The target is a DUF4352 domain-containing protein from Bacillota.

Target sequence: MEIIQHEQQKHNILLTSDYCPNQAMINEFQTIFFTCKLQRIELCEKELKDFIVDDGARFLMLHVTIRNITNEILTMYKDDFMITFDNEGPFEAEDNFGIRNQLPDEYALKPQEEISGCLVFIISSSAKKIMLSYTEYFDDESEGKTYKLKYKIG

Starting nanobody, numbered sequentially along the chain: QVQLVESGGGLVQAGGSLRLSCAASGFTISGKRFWWYRQAPGKEREWVAAIAKRTDRSWYADSVKGRFTISRDNAKNTVYLQMNSLKPEDTAVYYCNVELTSDSGRISFYWGQGTQVTVSA

Predicted structure:
Amino acid sequence: MEIIQHEQQKHNILLTSDYCPNQAMINEFQTIFFTCKLQRIELCEKELKDFIVDDGARFLMLHVTIRNITNEILTMYKDDFMITFDNEGPFEAEDNFGIRNQLPDEYALKPQEEISGCLVFIISSSAKKIMLSYTEYFDDESEGKTYKLKYKIG
Amino acid sequence: QVQLVESGGGLVQAGGSLRLSCAASGFTISGKRFWWYRQAPGKEREWVAAIAKRTDRSWYADSVKGRFTISRDNAKNTVYLQMNSLKPEDTAVYYCNVELTSDSGRISFYWGQGTQVTVSA
């Protein structure tokens, strides 16, 4: 997985994680409900679509593929995906910015159905490490396991 | 005018408790992301706690887990940090912070002026 620094550029490249080089194949996790595969990481300075962040922050876009591995319809919530950077966080994914492939706030997947799209986060411009995390939630709002993918970005 | 005002700091003995308040004005706190940060003398500012935009889910730095609780009261337009089992290492100026998006799409982070917490041995 390759990281591209964007300043007024719109270029996507699949990035390989250098955070844990002896585990270079770790770009996905499987919960009891779905698999999530991180396809690429994209960094955008200052502006994404019509949105601007203050100096010292930048946009982080995580392009993922999510597949429902159950035999039931699975409802997904973007707010369950969290980013931690340089020991700050976790922080929820940002609301929809109107980017065509941004994952919706809430969406349903039929059994074995797949969706690809991006989660958008705001991180410090100085961040060197990120961690994507997801915690299983059950219908009674109890929590299950937490899954983590870690990467160096600077 | 967006403003965050922290209060509730003070001097407390180790093992004691304090509740910090972050009173917001110029916007409603419902649906907004809030954080508490702290900065000890001579150290960099560190994240302490976060509360979700739409639920009461919360997250904490490892150093405060089980001792601190972030919460919100939408009716009072105030975010709180309940601090229990305080340690001298918790001595710092505590800041609340909010993320706001303007009608024009500008995403900005606003900080309060901070409130001093001092924990004596």

All structures and effects described here are computed predictions, and no binding has been measured.

## Variant 1: positions 52 and 57

The variant p.Ala52Asn/p.Arg57Leu alters the binder's CDR2. Ala52 grazes target Glu92, while Arg57 forms a salt bridge with target Asp80 and both hydrogen-bonds to and rests against target Tyr137. The variant is predicted to bind less tightly than the template, the best design so far, and is set aside. Asn52 gains a hydrogen bond to Glu92, but Leu57 keeps only the packing on Tyr137. Losing arginine's polar contacts probably outweighs the gain.

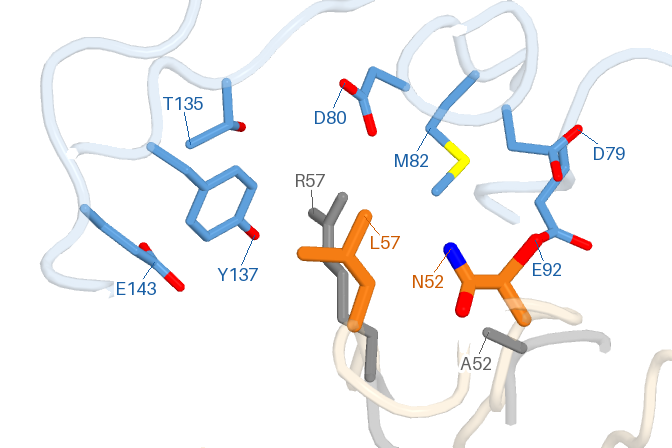
p.Ala52Asn/p.Arg57Leu near target Asp80, Glu92 and Tyr137, with old side chains gray, new ones orange and target residues blue. Dashes in these pictures mark polar contacts in a single prediction; only those that persist from model to model count as bonds in the text.

## Variant 2: positions 57 and 109

With p.Arg57Thr/p.Phe109Leu in place, replacing that same arginine and a CDR3 ring that lies against target Ile122, predicted binding falls sharply. Thr57 still touches target Tyr137 but forms no salt bridge, and Leu109 makes no lasting contact. Binder Ile107 also loses its backbone hydrogen bond to target Asp54. Weakening two separate patches may explain the size of the drop.

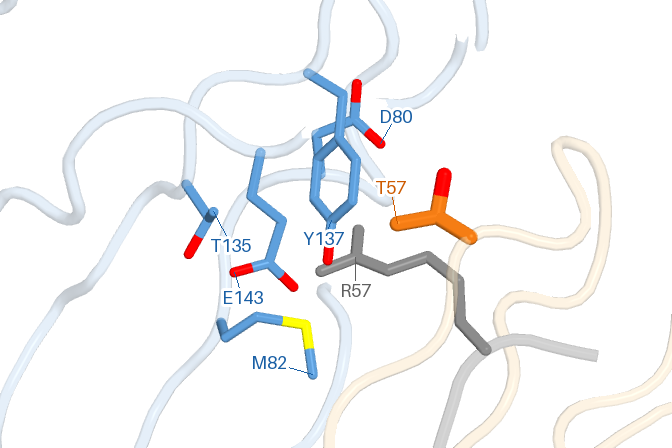
p.Arg57Thr near target Asp80 and Tyr137.

## Variant 3: positions 54 and 105

Binder Arg54, in CDR2, forms salt bridges with target Asp79 and Asp95, despite lying near target Lys78. Gly105, in CDR3, makes a backbone hydrogen bond with target Ile52. p.Arg54Tyr/p.Gly105Asp weakens modelled binding. Tyr54 only brushes Asp95, while Asp105 keeps the backbone bond and adds contact with target Phe51. The lost charge pairing is a likely cause, though adding an acid near an acidic surface may contribute.

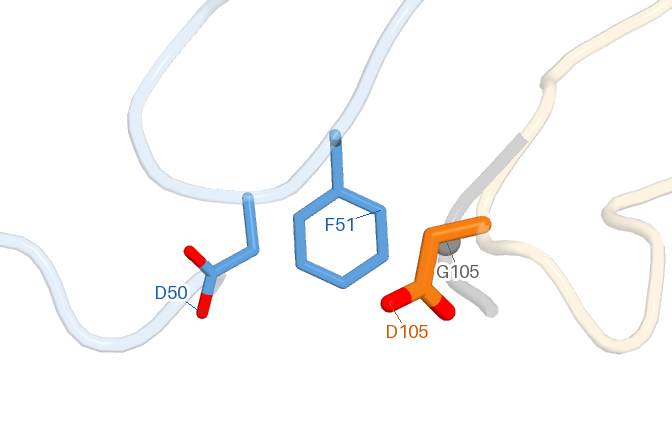
p.Gly105Asp beside target Asp50 and Phe51.

## Variant 4: positions 54 and 57

Following p.Arg54Phe/p.Arg57Gly, which replaces the arginines paired with target Asp79, Asp95 and Asp80, the binder is expected to hold the target less tightly. Neither new residue keeps a steady contact. A phenyl ring cannot balance a carboxylate's charge, and glycine has no side chain to offer.

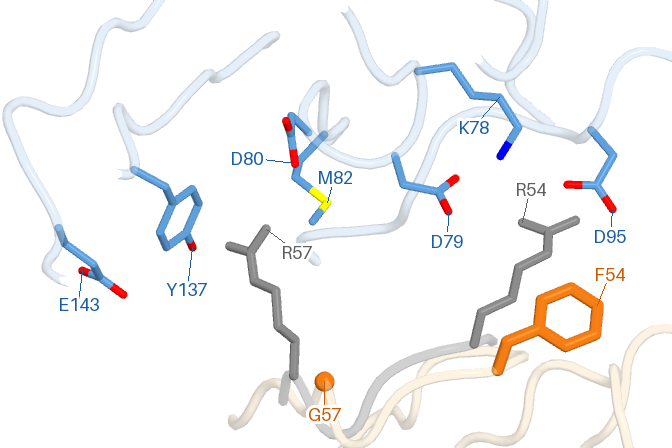
p.Arg54Phe/p.Arg57Gly near target Asp79, Asp80, Asp95 and Tyr137.

## Variant 5: positions 59 and 106

Binder Trp59, in CDR2, covers target Met82, Pro90 and Glu92, and Arg106, in CDR3, pairs with target Asp54. Predicted affinity for p.Trp59Asn/p.Arg106Val is compromised. Asn59 reaches only Met82, and Val106 skims target Ile52 and Asp54. The loss of either the broad aromatic surface or the salt bridge could be responsible.

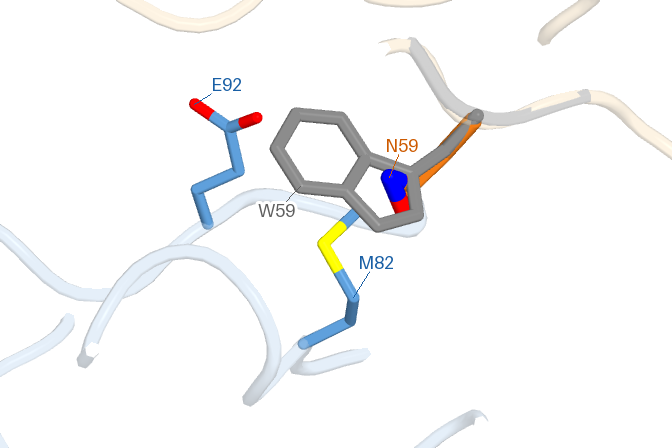
p.Trp59Asn near target Met82 and Glu92, with the old binder laid onto the new pose.

## Variant 6: positions 59 and 106 again

The variant p.Trp59Asn/p.Arg106Lys again removes the ring from target Met82, Pro90 and Glu92, but leaves a positive charge opposite target Asp54. For predicted binding, it is detrimental. Lys106 preserves the salt bridge, and Asn59 touches Met82 and hydrogen-bonds to target Tyr137. Since keeping the charge does not rescue the design, the missing tryptophan is the likelier cause.

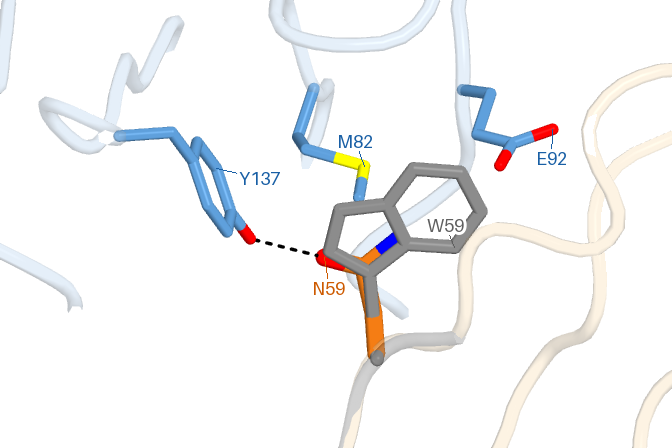
p.Trp59Asn near target Met82, Glu92 and Tyr137, with the old binder laid onto the new pose.

## Variant 7: positions 50 and 52

p.Ala50Leu/p.Ala52Val enlarges two CDR2 residues that lightly touch target Pro90 and Glu92, respectively. The modelled complex is about as tight as the template's, so the template stays. Leu50 meets target Met82, Val52 meets Glu92, and binder Trp35 and Tyr37 gain hydrogen bonds to the target backbone. Lost contacts at binder Arg33, Trp59 and Ile107 appear to offset these gains.

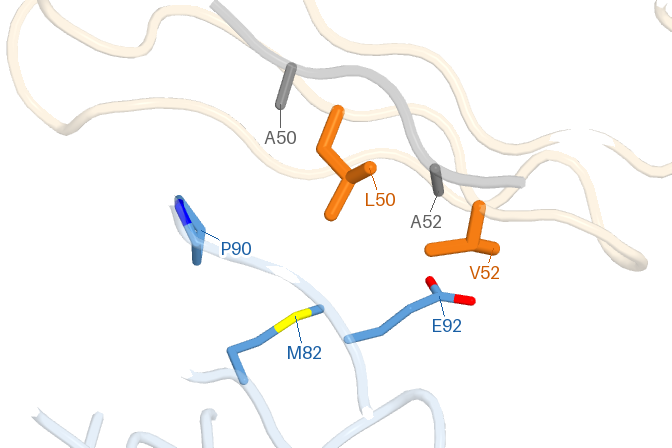
p.Ala50Leu/p.Ala52Val near target Met82, Pro90 and Glu92.

## Variant 8: positions 54 and 99

Binder Arg54 bridges target Asp79 and Asp95, whereas Glu99, in CDR3, sits near the like charge of target Glu94. With p.Arg54Ser/p.Glu99Leu in place, computed binding falls. Leu99 leans on target Ile122, but Ser54 has no steady partner and binder Trp59 slips off target Glu92. Any relief of repulsion seems too small to repay the lost salt bridges.

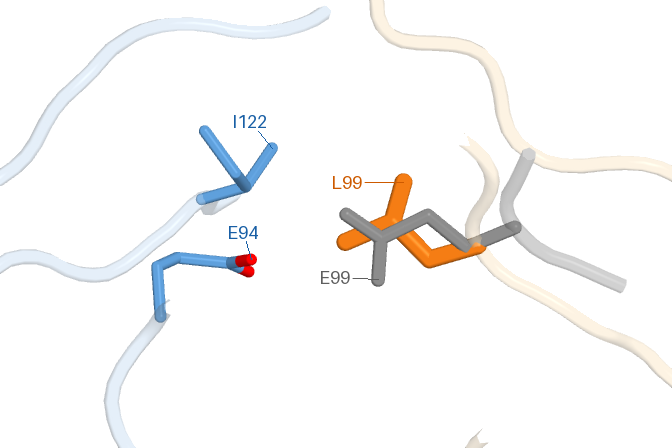
p.Glu99Leu near target Glu94 and Ile122.

## Variant 9: positions 33 and 53

Binder Arg33, in CDR1, forms salt bridges with target Glu92 and Glu94 and hydrogen-bonds to the backbone of Glu92 and Ala93. Lys53, in CDR2, pairs with target Asp95 and makes a backbone hydrogen bond to Glu92. p.Arg33Pro/p.Lys53Arg strengthens predicted binding and becomes the template.

Pro33 makes no stable contact, but Arg53 leaves Asp95 and takes over both glutamates and the Ala93 backbone. Binder Trp35 gains a hydrogen bond to the backbone of target Pro90. The acidic loop may be served as well from position 53 as from 33, though neither replacement can be credited alone.

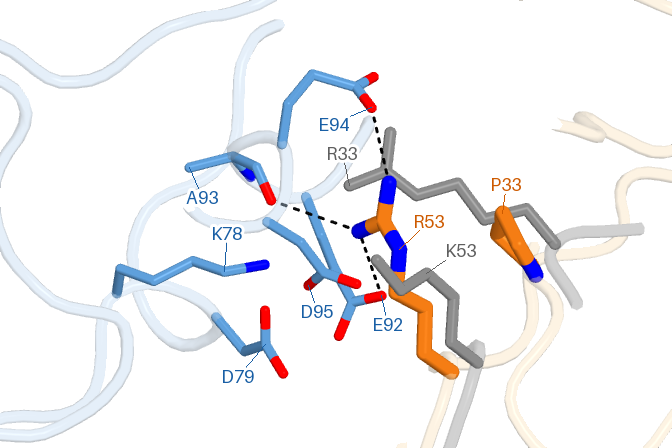
p.Arg33Pro/p.Lys53Arg near target Glu92, Ala93, Glu94 and Asp95.

## Variant 10: positions 57 and 107

Binder Ile107, in CDR3, nestles among target Phe51, Val53, Phe59, Phe97 and Ile122, with backbone hydrogen bonds to Ile52 and Asp54. Arg57 still engages target Asp80 and Tyr137. Following p.Arg57Ser/p.Ile107Val, the binder is predicted to bind less tightly than the new template. Ser57 loses both partners. Val107 retains the backbone bonds but packs only against Ile122, suggesting that valine underfills this hydrophobic pocket.

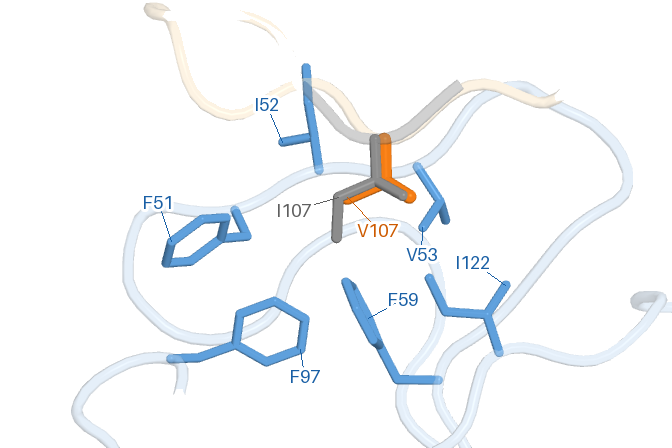
p.Ile107Val among target Phe51, Val53, Phe59, Phe97 and Ile122.

## Variant 11: positions 54 and 57 revisited

p.Arg54Lys/p.Arg57Thr replaces the arginines facing target Asp79, Asp95 and Asp80, keeping the charge at position 54. Expected affinity is reduced. Lys54 holds no steady contact, and Thr57 scarcely reaches target Tyr137. Charge alone may not suffice at 54, where arginine's longer reach and forked tip could help span the aspartates.

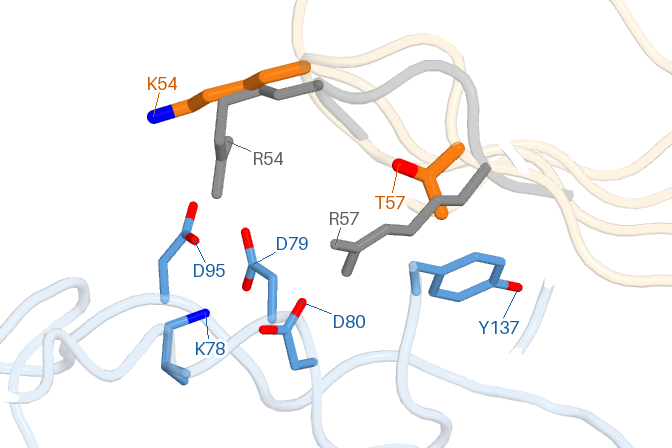
p.Arg54Lys/p.Arg57Thr near target Asp79, Asp80, Asp95 and Tyr137.

## Variant 12: positions 50 and 54

Binder Ala50 lies at the edge of target Pro90, and Arg54 pairs with target Asp79 and Asp95. For modelled binding, p.Ala50Gln/p.Arg54Thr is strongly detrimental. Gln50 makes only glancing contacts, and Thr54 forms no salt bridge. Binder Arg53, Trp59 and Ile107 also lose contacts, so the disturbance seems to spread across the interface.

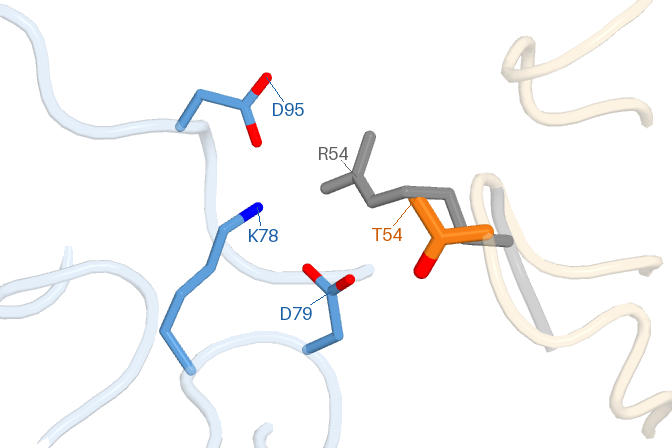
p.Arg54Thr near target Lys78, Asp79 and Asp95.

## Variant 13: positions 54 and 105 again

p.Arg54Pro/p.Gly105Asp replaces the partner of target Asp79 and Asp95, along with the glycine bonded to target Ile52. The predicted complex is far weaker than the template's. Asp105 behaves as in variant 3, while Pro54 just grazes Asp79. Binder Arg53 picks up Asp95 but releases target Ala93, and Trp59 and Ile107 lose contacts too. Proline may strain CDR2 in addition to removing its charge.

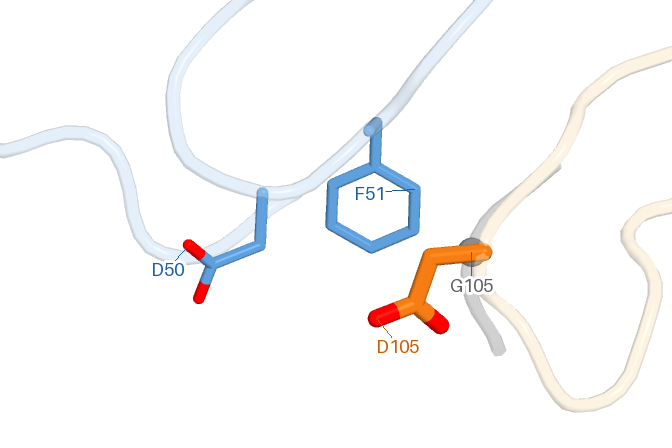
p.Gly105Asp beside target Asp50 and Phe51.

## Variant 14: positions 32 and 53

Binder Lys32, in CDR1, has no regular partner, while Arg53 engages target Glu92, Ala93 and Glu94. With p.Lys32Tyr/p.Arg53Lys in place, predicted binding stays roughly level, and the template is kept. Tyr32 is likewise unengaged. Lys53 retains the hydrogen bonds but moves its salt bridges to target Asp79 and Asp95, suggesting that either basic residue can find partners here.

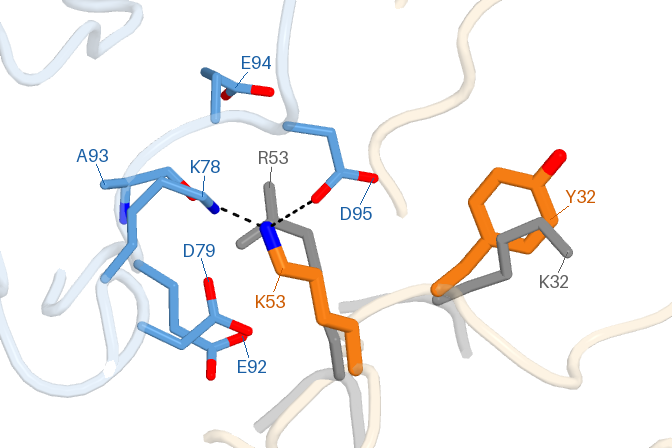
p.Lys32Tyr/p.Arg53Lys near target Asp79, Glu92, Glu94 and Asp95.

## Variant 15: positions 107 and 108

Binder Ile107 fills the hydrophobic pocket, and its neighbour Ser108 hydrogen-bonds to target Asp54. p.Ile107Leu/p.Ser108Asn weakens computed binding. Leu107 keeps most of the packing but loses target Val53 and the backbone bonds to Ile52 and Asp54. Asn108 finds no partner, and binder Trp35 loses its bond to target Pro90. Isoleucine's branching may help align this stretch, although the asparagine could equally disturb it.

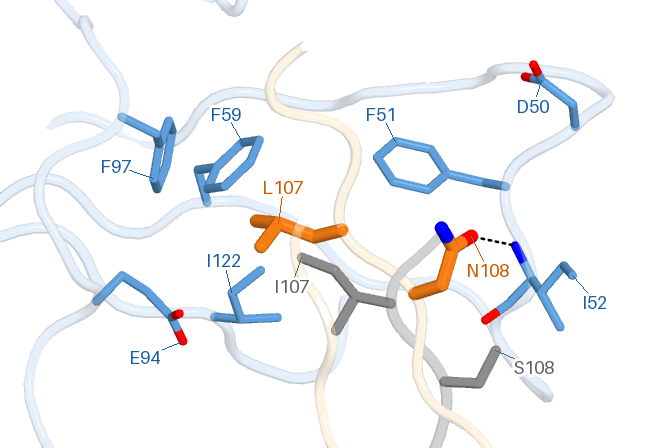
p.Ile107Leu/p.Ser108Asn near target Phe51, Ile52, Phe59, Phe97 and Ile122.

## Variant 16: positions 33 and 103

Neither binder Pro33, in CDR1, nor Asp103, in CDR3, steadily touches the target. Following p.Pro33Gln/p.Asp103Ser, the binder is expected to bind more tightly, and this variant becomes the template. Gln33 packs against target Glu92 and hydrogen-bonds to the backbone of Pro90 and Glu92, although binder Trp59 loses contact with Glu92. Ser103 remains unengaged. The new bonds plausibly help, but so might removing a negative charge near an acidic target.

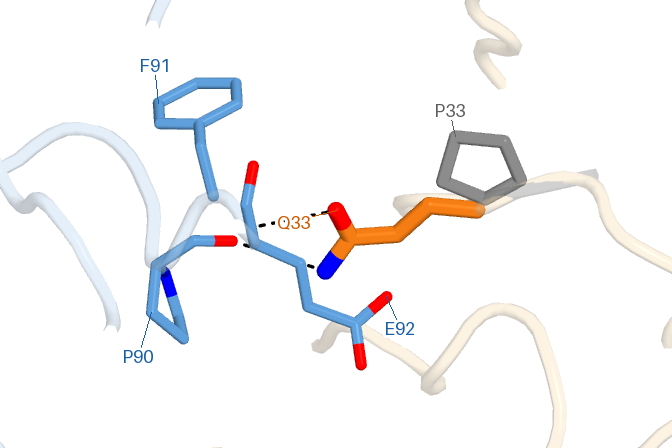
p.Pro33Gln beside target Pro90, Phe91 and Glu92.

## What the target favors

The best design carries p.Arg33Gln/p.Lys53Arg/p.Asp103Ser relative to the start. It is predicted to bind far better, with a confidently modelled interface.

Final sequence: QVQLVESGGGLVQAGGSLRLSCAASGFTISGKQFWWYRQAPGKEREWVAAIARRTDRSWYADSVKGRFTISRDNAKNTVYLQMNSLKPEDTAVYYCNVELTSSSGRISFYWGQGTQVTVSA

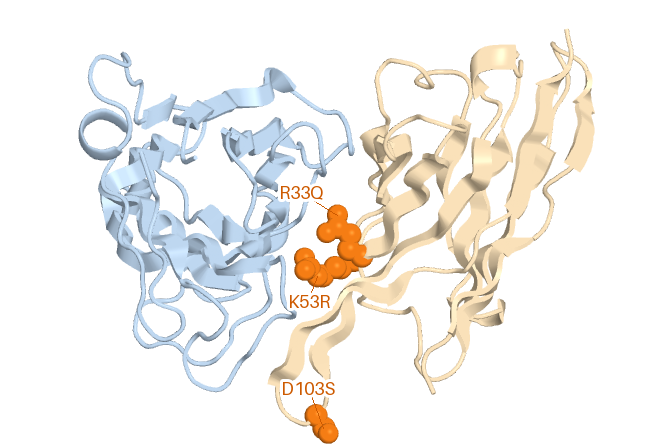
The final complex, with the target pale blue, the binder pale orange and side chains that differ from the start shown as orange spheres.

The predictions favor basic CDR2 residues against the target's acids: Arg54 for Asp79 and Asp95, Arg57 for Asp80, and arginine or lysine at 53. Along the target's Pro90–Glu92 loop, they favor Gln33 for backbone hydrogen bonds, with binder Trp35, Trp47 and Trp59 supplying broad aromatic surfaces. In CDR3, they favor Ile107 in the hydrophobic pocket with its backbone bonds intact, Phe109 against target Ile122, and a basic residue at 106 and Ser108 facing target Asp54.

Because the replacements come in pairs, these individual roles remain inferences. The predictions argue against replacing Arg54 or Arg57, shrinking Trp59 or Phe109, and exchanging Ile107 even for a close chemical relative.